Nanobody design against a MerR family transcriptional regulator

This site on a MerR family transcriptional regulator from Streptosporangiales mixes greasy and polar chemistry. Methionine, phenylalanine and leucine side chains lie on helices and loops among glutamines, an arginine and several acids, so a binder has to cover the nonpolar surface without stranding the polar groups away from water. All structures and binding effects described here are computed estimates, and none has been tested by experiment.

Target sequence: MSLPMDDEHAALFTVGQVADMLEVQQAFLRRIDTQQVVSPQRSAGGQRRYSRSEIGRIQQVVTMMDQGMTLPAIRHIIELQHQLAEITRERDELAARLAAHTRGSASDERAGEGGDESSR

Starting nanobody: EVQLVESGGGLVQAGGSLRLSCAASGFTVSSYIMDWYRQAPGKQRVVVASILRSGSTNYSNSVKGRFTISRDNAKNTVYLQMNSLKPEDTAVYYCAALYVGRYTPPFYYWGQGTQVTVSS

Computed backbone of the complex, before any changes:
Amino acid sequence: MSLPMDDEHAALFTVGQVADMLEVQQAFLRRIDTQQVVSPQRSAGGQRRYSRSEIGRIQQVVTMMDQGMTLPAIRHIIELQHQLAEITRERDELAARLAAHTRGSASDERAGEGGDESSR
Amino acid sequence: EVQLVESGGGLVQAGGSLRLSCAASGFTVSSYIMDWYRQAPGKQRVVVASILRSGSTNYSNSVKGRFTISRDNAKNTVYLQMNSLKPEDTAVYYCAALYVGRYTPPFYYWGQGTQVTVSS
Repeated sequence: MSLPMDDEHAALFTVGQVADMLEVQQAFLRRIDTQQVVSPQRSAGGQRRYSRSEIGRIQQVVTMMDQGMTLPAIRHIIELQHQLAEITRERDELAARLAAHTRGSASDERAGEGGDESSR
Repeated sequence: EVQLVESGGGLVQAGGSLRLSCAASGFTVSSYIMDWYRQAPGKQRVVVASILRSGSTNYSNSVKGRFTISRDNAKNTVYLQMNSLKPEDTAVYYCAALYVGRYTPPFYYWGQGTQVTVSS
């Protein structure tokens, strides 16, 4: 096998099946969808279908609630996590560009980017 | 020690039938979600059928109406009855046991697979 397994995003499980697996009420799953905390894919008939990846996200929500967090707090934390991931990606991109610039300056014997011996 | 041993694969003409078996040891099949996956050459492994702890079943659209997953708790064995086989059903078929806890990320135990080849 030369390809990684990619099936974790396949939306196969119904709301009833996920409720059974995680020992939660179906109403809870509908509520976290309605509140945009975890929103599953829909089948052609409009029924909620959950992937293994989405089950994992629901487990994280359950853990936070068991620790005493409210759904509004959990939604806010998820938003902050998305913002942090974006900032981290941007920071890493900028750091890579800075490292490349520093290597370029060293190759040009401390001349500025694109400069020659006459530049600083 | 968890083991899943598939059997029943082979060569069959299009339109024919096969019954795959998955004998489990080290756990009780009724306590896990039991899946059949398949992997065609050069393609990703995809789920084709699942049977939940409750006994509820799910099928991919490509096999619905032709394949039936079932469970024999007394023999600790899961079956896949495959009818009206088509050349596109040619693949290695894997039995999988999905462990899901309320707080534990989902993970699979996998069998070694059994080859199914459907000739035209």

Numbering is sequential along each chain and follows no antibody scheme. Initially, the binder's Ile33 rests on target Met21, its CDR2 meets Leu12, Gln17 and Met21, and its framework reaches Asp6 and Asp7. CDR3 follows the target's helical surface from Arg52 to Asp66. Each trial alters the parent, the best binder so far.

Trial 1 changes Tyr103 to Arg in CDR3. The tyrosine lies against target Thr63 and Asp66 and hydrogen bonds to the aspartate. Predicted affinity is about the same, and the parent stays. The arginine only grazes target Gln59 and Asp66, forming no salt bridge. Binder Val100 gains contact with target Leu22 and Ile55 while binder Tyr108 leaves target Arg52, so gains and losses may cancel.

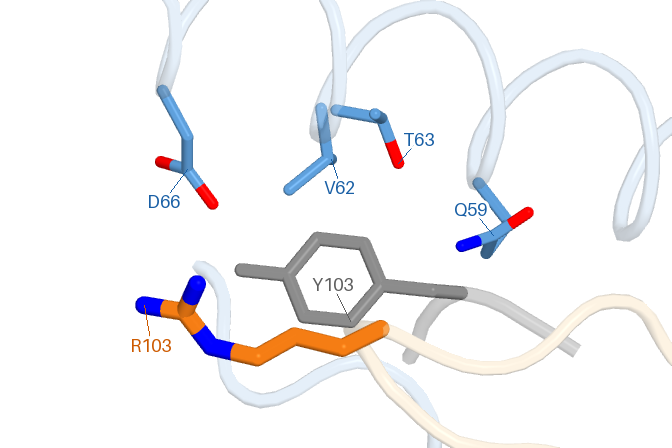
Tyr103 to Arg, with the old side chain gray, the new one orange, and target Gln59, Val62, Thr63 and Asp66 blue. Only one of the repeated predictions is pictured each time, with dashes for its possible hydrogen bonds; some don't hold up in repeat predictions, and the text doesn't count them.

Trial 2 changes Val29 to Phe in CDR1, where the valine has no steady contact with the target. The variant is a better predicted binder and becomes the parent. The phenylalanine makes no steady contact either, and binder Asn58 and Pro106 lose interactions, so the contacts do not explain the gain. An indirect effect on the shape of CDR1 is possible.

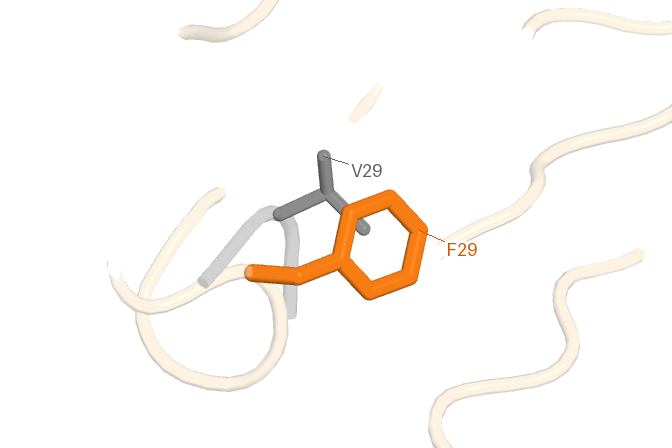
Val29 to Phe, with no target residue near enough to be drawn.

Trial 3 changes Leu98 to Phe in CDR3, replacing a side chain that touches target Phe13. Predicted affinity increases, and the change is kept. The ring lies against target Arg52, which also gains a salt bridge to binder Asp35. Binder Leu52 picks up target Met21, although CDR3 loses backbone hydrogen bonds to target Gln59. An aromatic face can interact favorably with arginine's flat, charged end in a way leucine cannot, which may account for the gain.

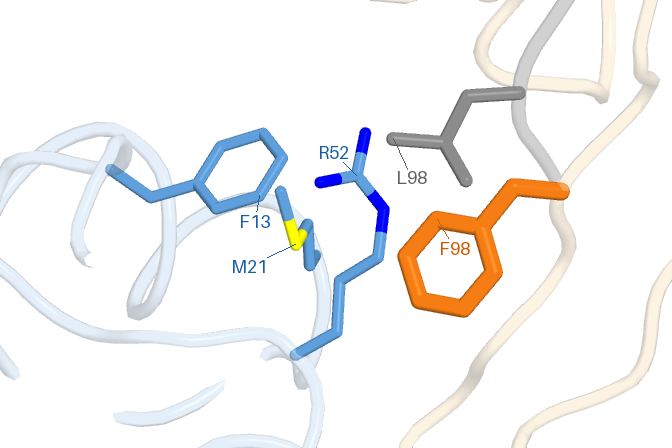
Leu98 to Phe beside target Phe13, Met21 and Arg52.

Trial 4 changes Pro105 to Ser, at a CDR3 position that leans on target Gln59. The change is computed to be neutral and is set aside. The serine hydrogen bonds to Gln59, while binder Tyr103 loses its bond to target Asp66. Trading one polar interaction for another plausibly yields little.

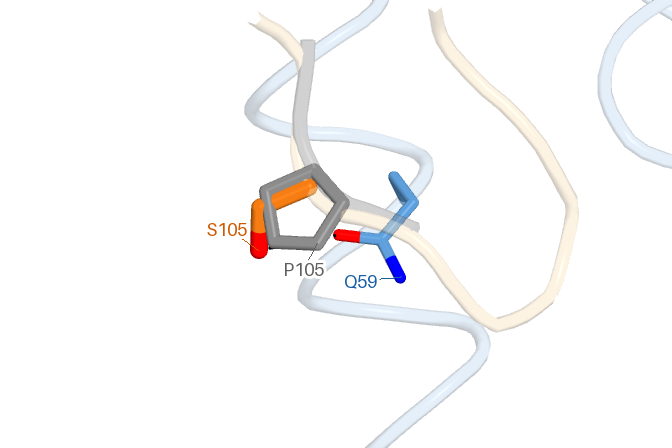
Pro105 to Ser beside target Gln59.

Trial 5 changes the neighboring Pro106 to Ser. This proline sits against target Gly56 in a helix. Predicted affinity decreases, so the proline stays. The serine only brushes target Gln59, binder Val100 loses target Leu22 and Ile55, and the salt bridge from binder Asp35 disappears. Proline probably both covers the surface that glycine leaves open and holds CDR3 in shape, tasks for which a flexible, polar residue is less suited.

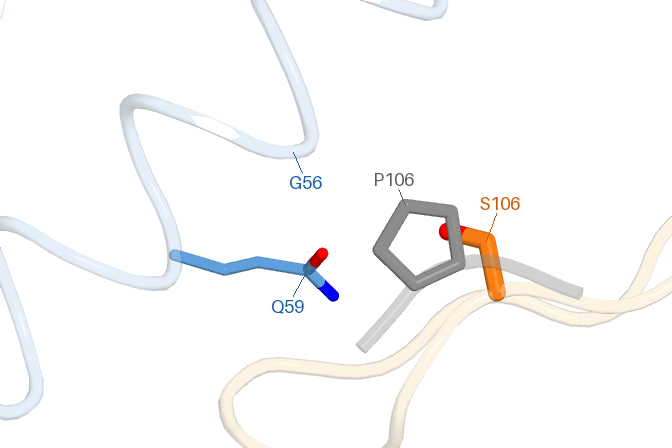
Pro106 to Ser beside target Gly56 and Gln59.

Trial 6 combines Phe29 to Val, Ile33 to Leu, Tyr103 to Thr and Thr104 to Ile. In the parent, Phe29 has no steady target contact, Ile33 touches target Met21, Tyr103 hydrogen bonds to target Asp66, and Thr104 skims target Gln59. The set is predicted to impair binding and is dropped. Leu33 reaches target Phe13 as well as Met21, but Thr103 loses the bond to Asp66, and Ile104 remains peripheral. Undoing the favorable change at position 29 may contribute, though no single cause can be separated.

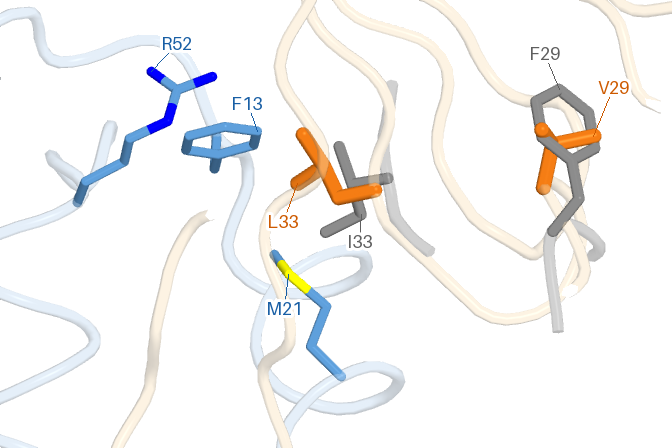
Ile33 to Leu and Phe29 to Val, with target Phe13, Met21 and Arg52.

Trial 7 combines Phe29 to Val, Phe98 to Trp, Tyr99 to Gly and Gly101 to Thr. Phe98 lies on target Arg52, Gly101 lightly touches target Met21, Leu22 and Gln59, and the others have no steady target partner. Predicted affinity holds level, and the parent is retained. The tryptophan keeps Arg52 and spreads onto target Phe13, Met21 and Ile55, while binder Val47, Leu52 and Val100 each lose packing. A larger aromatic ring seems to be tolerated at 98, but its own effect is mixed with those of the other changes.

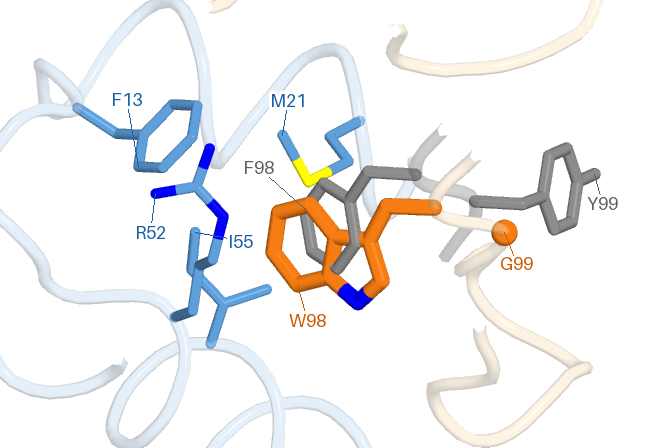
Phe98 to Trp and Tyr99 to Gly, with target Phe13, Met21, Arg52 and Ile55.

Trial 8 changes Leu52 to Phe and Ser56 to Phe in CDR2, with Gly101 to Leu and Thr104 to Glu in CDR3. Leu52 nestles among target Phe13, Gln17 and Met21, whereas the others make only glancing contact. The variant is a far poorer predicted binder and is discarded. It cannot be placed reliably on the target, so its contacts are unknown. Added bulk at positions 52, 56 and 101 may crowd the interface.

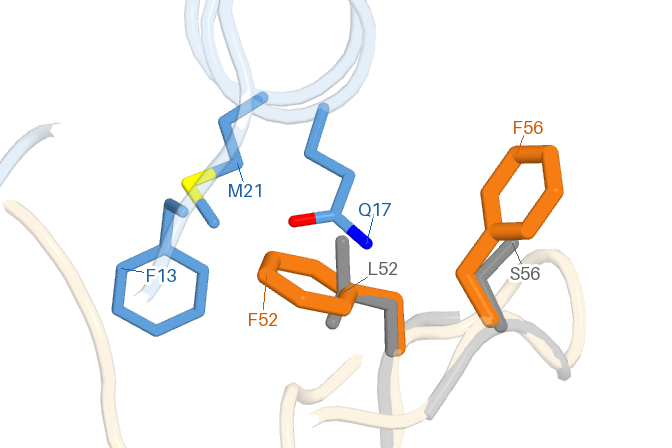
Leu52 to Phe and Ser56 to Phe, laid onto the parent's pose, with target Phe13, Gln17 and Met21.

Trial 9 combines Ile33 to Thr, Leu52 to Arg, Gly101 to Gln and Pro106 to Leu. The binder's Ile33 and Leu52 both cover target Met21, Gly101 grazes it, and Pro106 covers target Gly56. Predicted affinity decreases sharply, and the parent stands. No dependable bound arrangement emerges. Placing polar and charged groups over the methionine could be costly, as could losing the proline, but these effects cannot be told apart here.

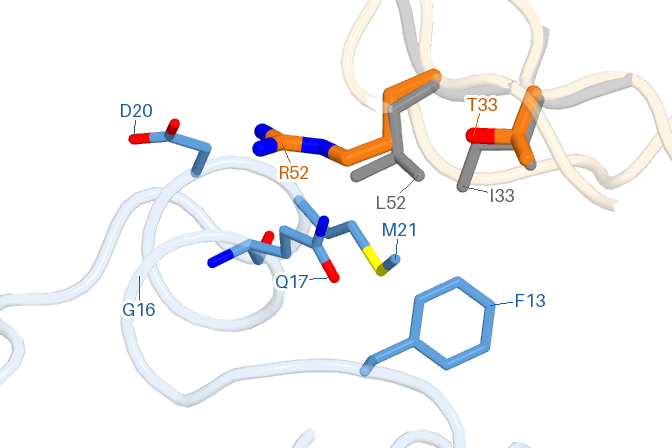
Leu52 to Arg and Ile33 to Thr, laid onto the parent's pose, with target Phe13, Gly16, Gln17, Asp20 and Met21.

Trial 10 combines Ser54 to Thr, Ser56 to Glu, Gly101 to Ser and Tyr108 to Ser. Ser54 has no steady target contact, Ser56 and Gly101 touch only lightly, and Tyr108 both lies against and hydrogen bonds to target Arg52. The combination is computed to be favorable, and all four changes pass into the parent. Ser108 keeps a hydrogen bond to Arg52 without the packing, and the other three positions engage the target no more than before. Elsewhere, binder Tyr103 loses its bond to target Asp66. A smaller residue at 108 might leave the arginine more room beside binder Phe98, but the contacts offer no clear explanation, and the credit belongs to the set.

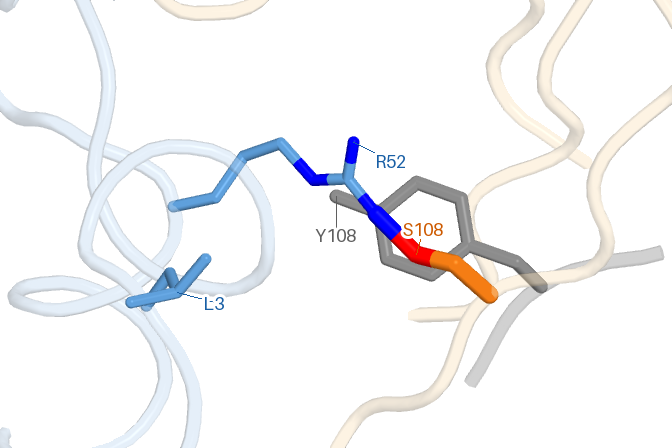
Tyr108 to Ser, with target Leu3 and Arg52.

Trial 11 combines Ser50 to His, Tyr59 to Trp, Phe98 to Glu and Val100 to Met. Ser50 touches target Phe13, Tyr59 brushes target Leu12, Phe98 rests on target Arg52, and Val100 covers target Met21 and Leu22. These changes are predicted to impair binding severely, and none is kept. Glu98 forms a salt bridge with Arg52, and His50 and Met100 reach more of the target, yet binder Asp35 and Tyr37 lose their bonds to the arginine. The glutamate may displace existing partners while paying a high price to shed water. A broader set of contacts need not mean higher predicted affinity.

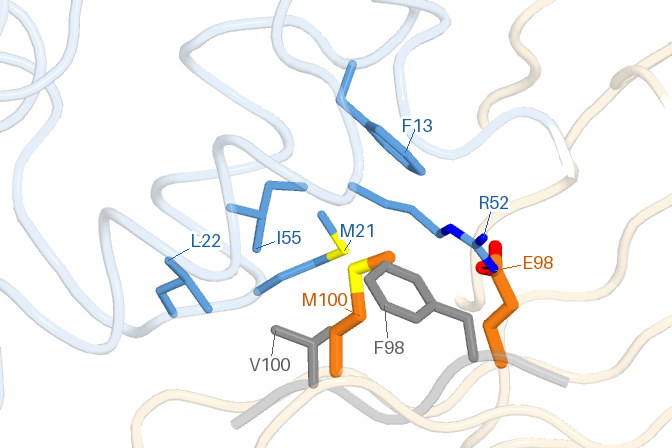
Val100 to Met and Phe98 to Glu, with target Phe13, Met21, Leu22, Arg52 and Ile55.

Trial 12 changes Arg102 to His in CDR3. The arginine lies across target Leu22, Glu23 and Val62, makes hydrogen bonds with Gln59 and the Glu23 backbone, and forms a salt bridge with Asp66. Predicted affinity is essentially unchanged, and arginine stays. The histidine still meets Glu23 and Val62, keeps its own backbone bond to Gln59, and hydrogen bonds to Asp66 and the Leu22 backbone. Packing combined with hydrogen bonding apparently serves here without a salt bridge.

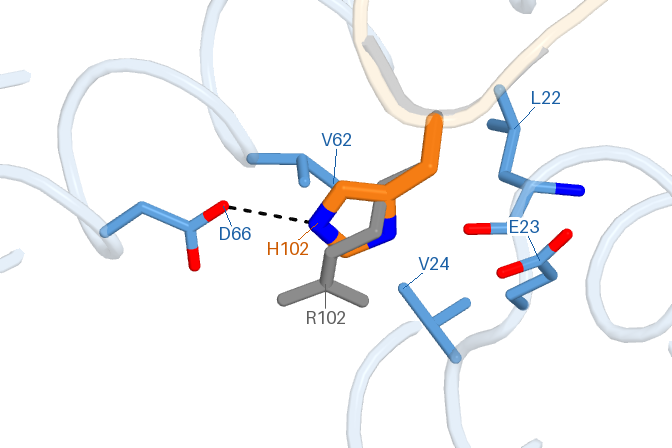
Arg102 to His among target Leu22, Glu23, Val24, Val62 and Asp66.

Trial 13 repeats Tyr103 to Arg, now in a parent whose tyrosine only skims target Glu23 and Gln59. The variant is a comparable predicted binder and is not adopted. The arginine makes just a passing contact with Gln59. As in trial 1, it finds no acidic partner, which suggests that it stays largely in solvent.

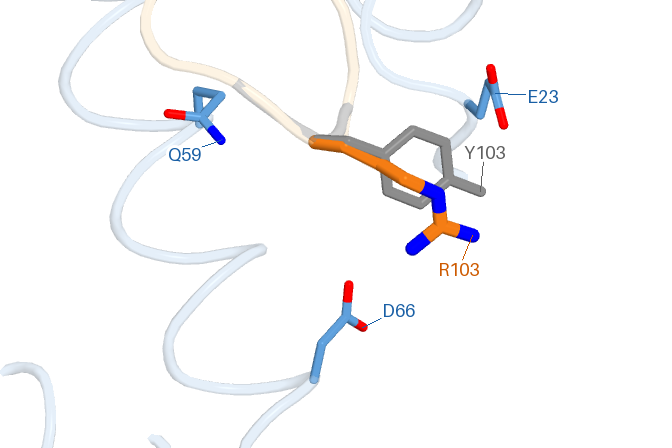
Tyr103 to Arg near target Glu23, Gln59 and Asp66.

Trial 14 changes Leu52 to Val, shortening the binder side chain that meets target Phe13, Gln17 and Met21. The computed effect is neutral, so leucine remains. Valine keeps Phe13 and Gln17 but loses Met21, and the salt bridge between binder Asp35 and target Arg52 goes too. New packing of binder Ser50 against target Leu12 and binder Phe98 against target Phe13 may compensate. That salt bridge therefore does not appear indispensable.

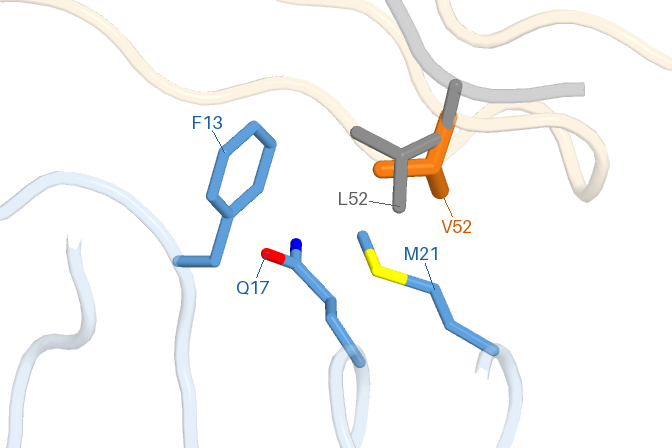
Leu52 to Val beside target Phe13, Gln17 and Met21.

Trial 15 changes Phe98 to Gln, replacing the ring that lies against target Arg52. The change is computed to be strongly unfavorable and is rejected. Glutamine still touches the arginine, and binder Arg45 even gains backbone hydrogen bonds to target Met5 and Asp7. Since this change is made alone, it suggests that the kind of contact at 98 matters: a polar amide is a poor substitute for a broad aromatic face. That reading also fits the leucine, tryptophan and glutamate variants.

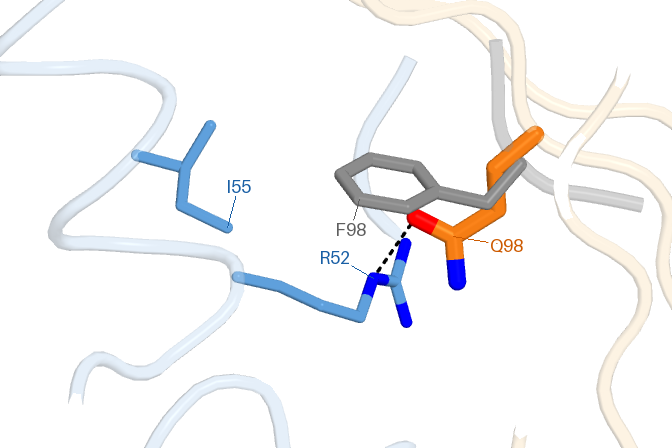
Phe98 to Gln beside target Arg52 and Ile55.

Trial 16 changes Thr104 to Asn, where the threonine is in marginal contact with target Gln59. Predicted affinity stays about where it was, and the parent is kept. The asparagine is equally marginal, while binder Trp110 gains contact with target Asp6. Exchanging small polar residues at the edge of the interface probably alters little.

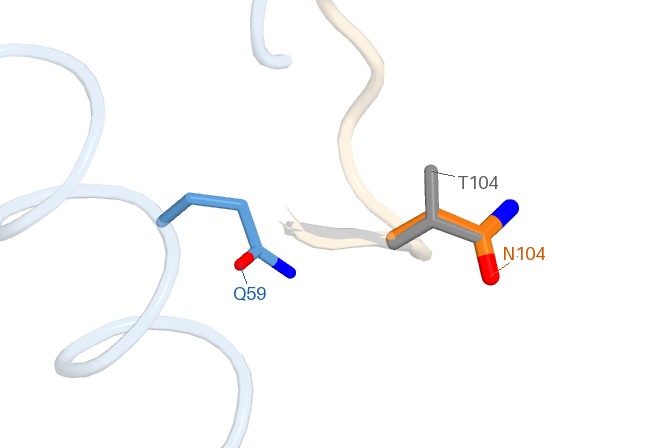
Thr104 to Asn beside target Gln59.

The best design is the one from trial 10, carrying Val29 to Phe, Ser54 to Thr, Ser56 to Glu, Leu98 to Phe, Gly101 to Ser and Tyr108 to Ser. It is a far better predicted binder than the starting nanobody, although confidence in its modeled interface is only moderate.

Final sequence: EVQLVESGGGLVQAGGSLRLSCAASGFTFSSYIMDWYRQAPGKQRVVVASILRTGETNYSNSVKGRFTISRDNAKNTVYLQMNSLKPEDTAVYYCAAFYVSRYTPPFSYWGQGTQVTVSS

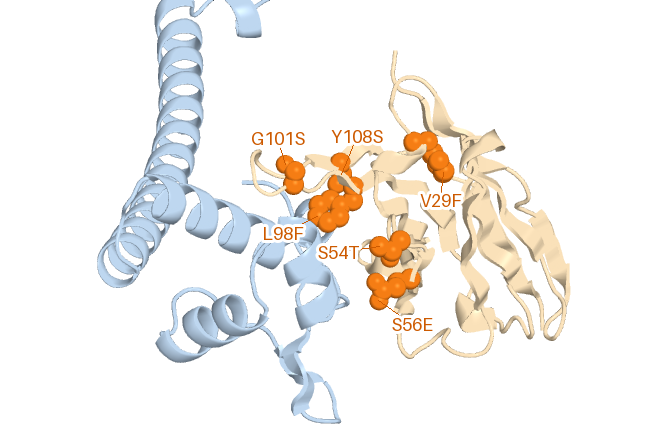
The final complex, with the target pale blue, the binder pale orange, and side chains that differ from the start as orange spheres.

The predictions favor a binder that sets an aromatic ring at position 98 against target Arg52, with binder Asp35, Tyr37 and Ser108 supplying polar partners around it. They also favor moderately sized nonpolar residues at binder positions 33, 52 and 100 over the patch formed by target Phe13, Met21 and Leu22, with leucine or valine serving at 52. Binder Pro106 is worth keeping against target Gly56, and so is binder Phe29, although its benefit appears indirect. At 102, either arginine or histidine can span target Glu23, Val62 and Asp66, while positions 103 to 105 tolerate the single changes tried. The clearest things to avoid are a polar replacement for the ring at 98 and serine in place of Pro106. Bulky or charged residues at binder position 52, together with larger ones at 101, also look risky, though that evidence comes only from combined changes.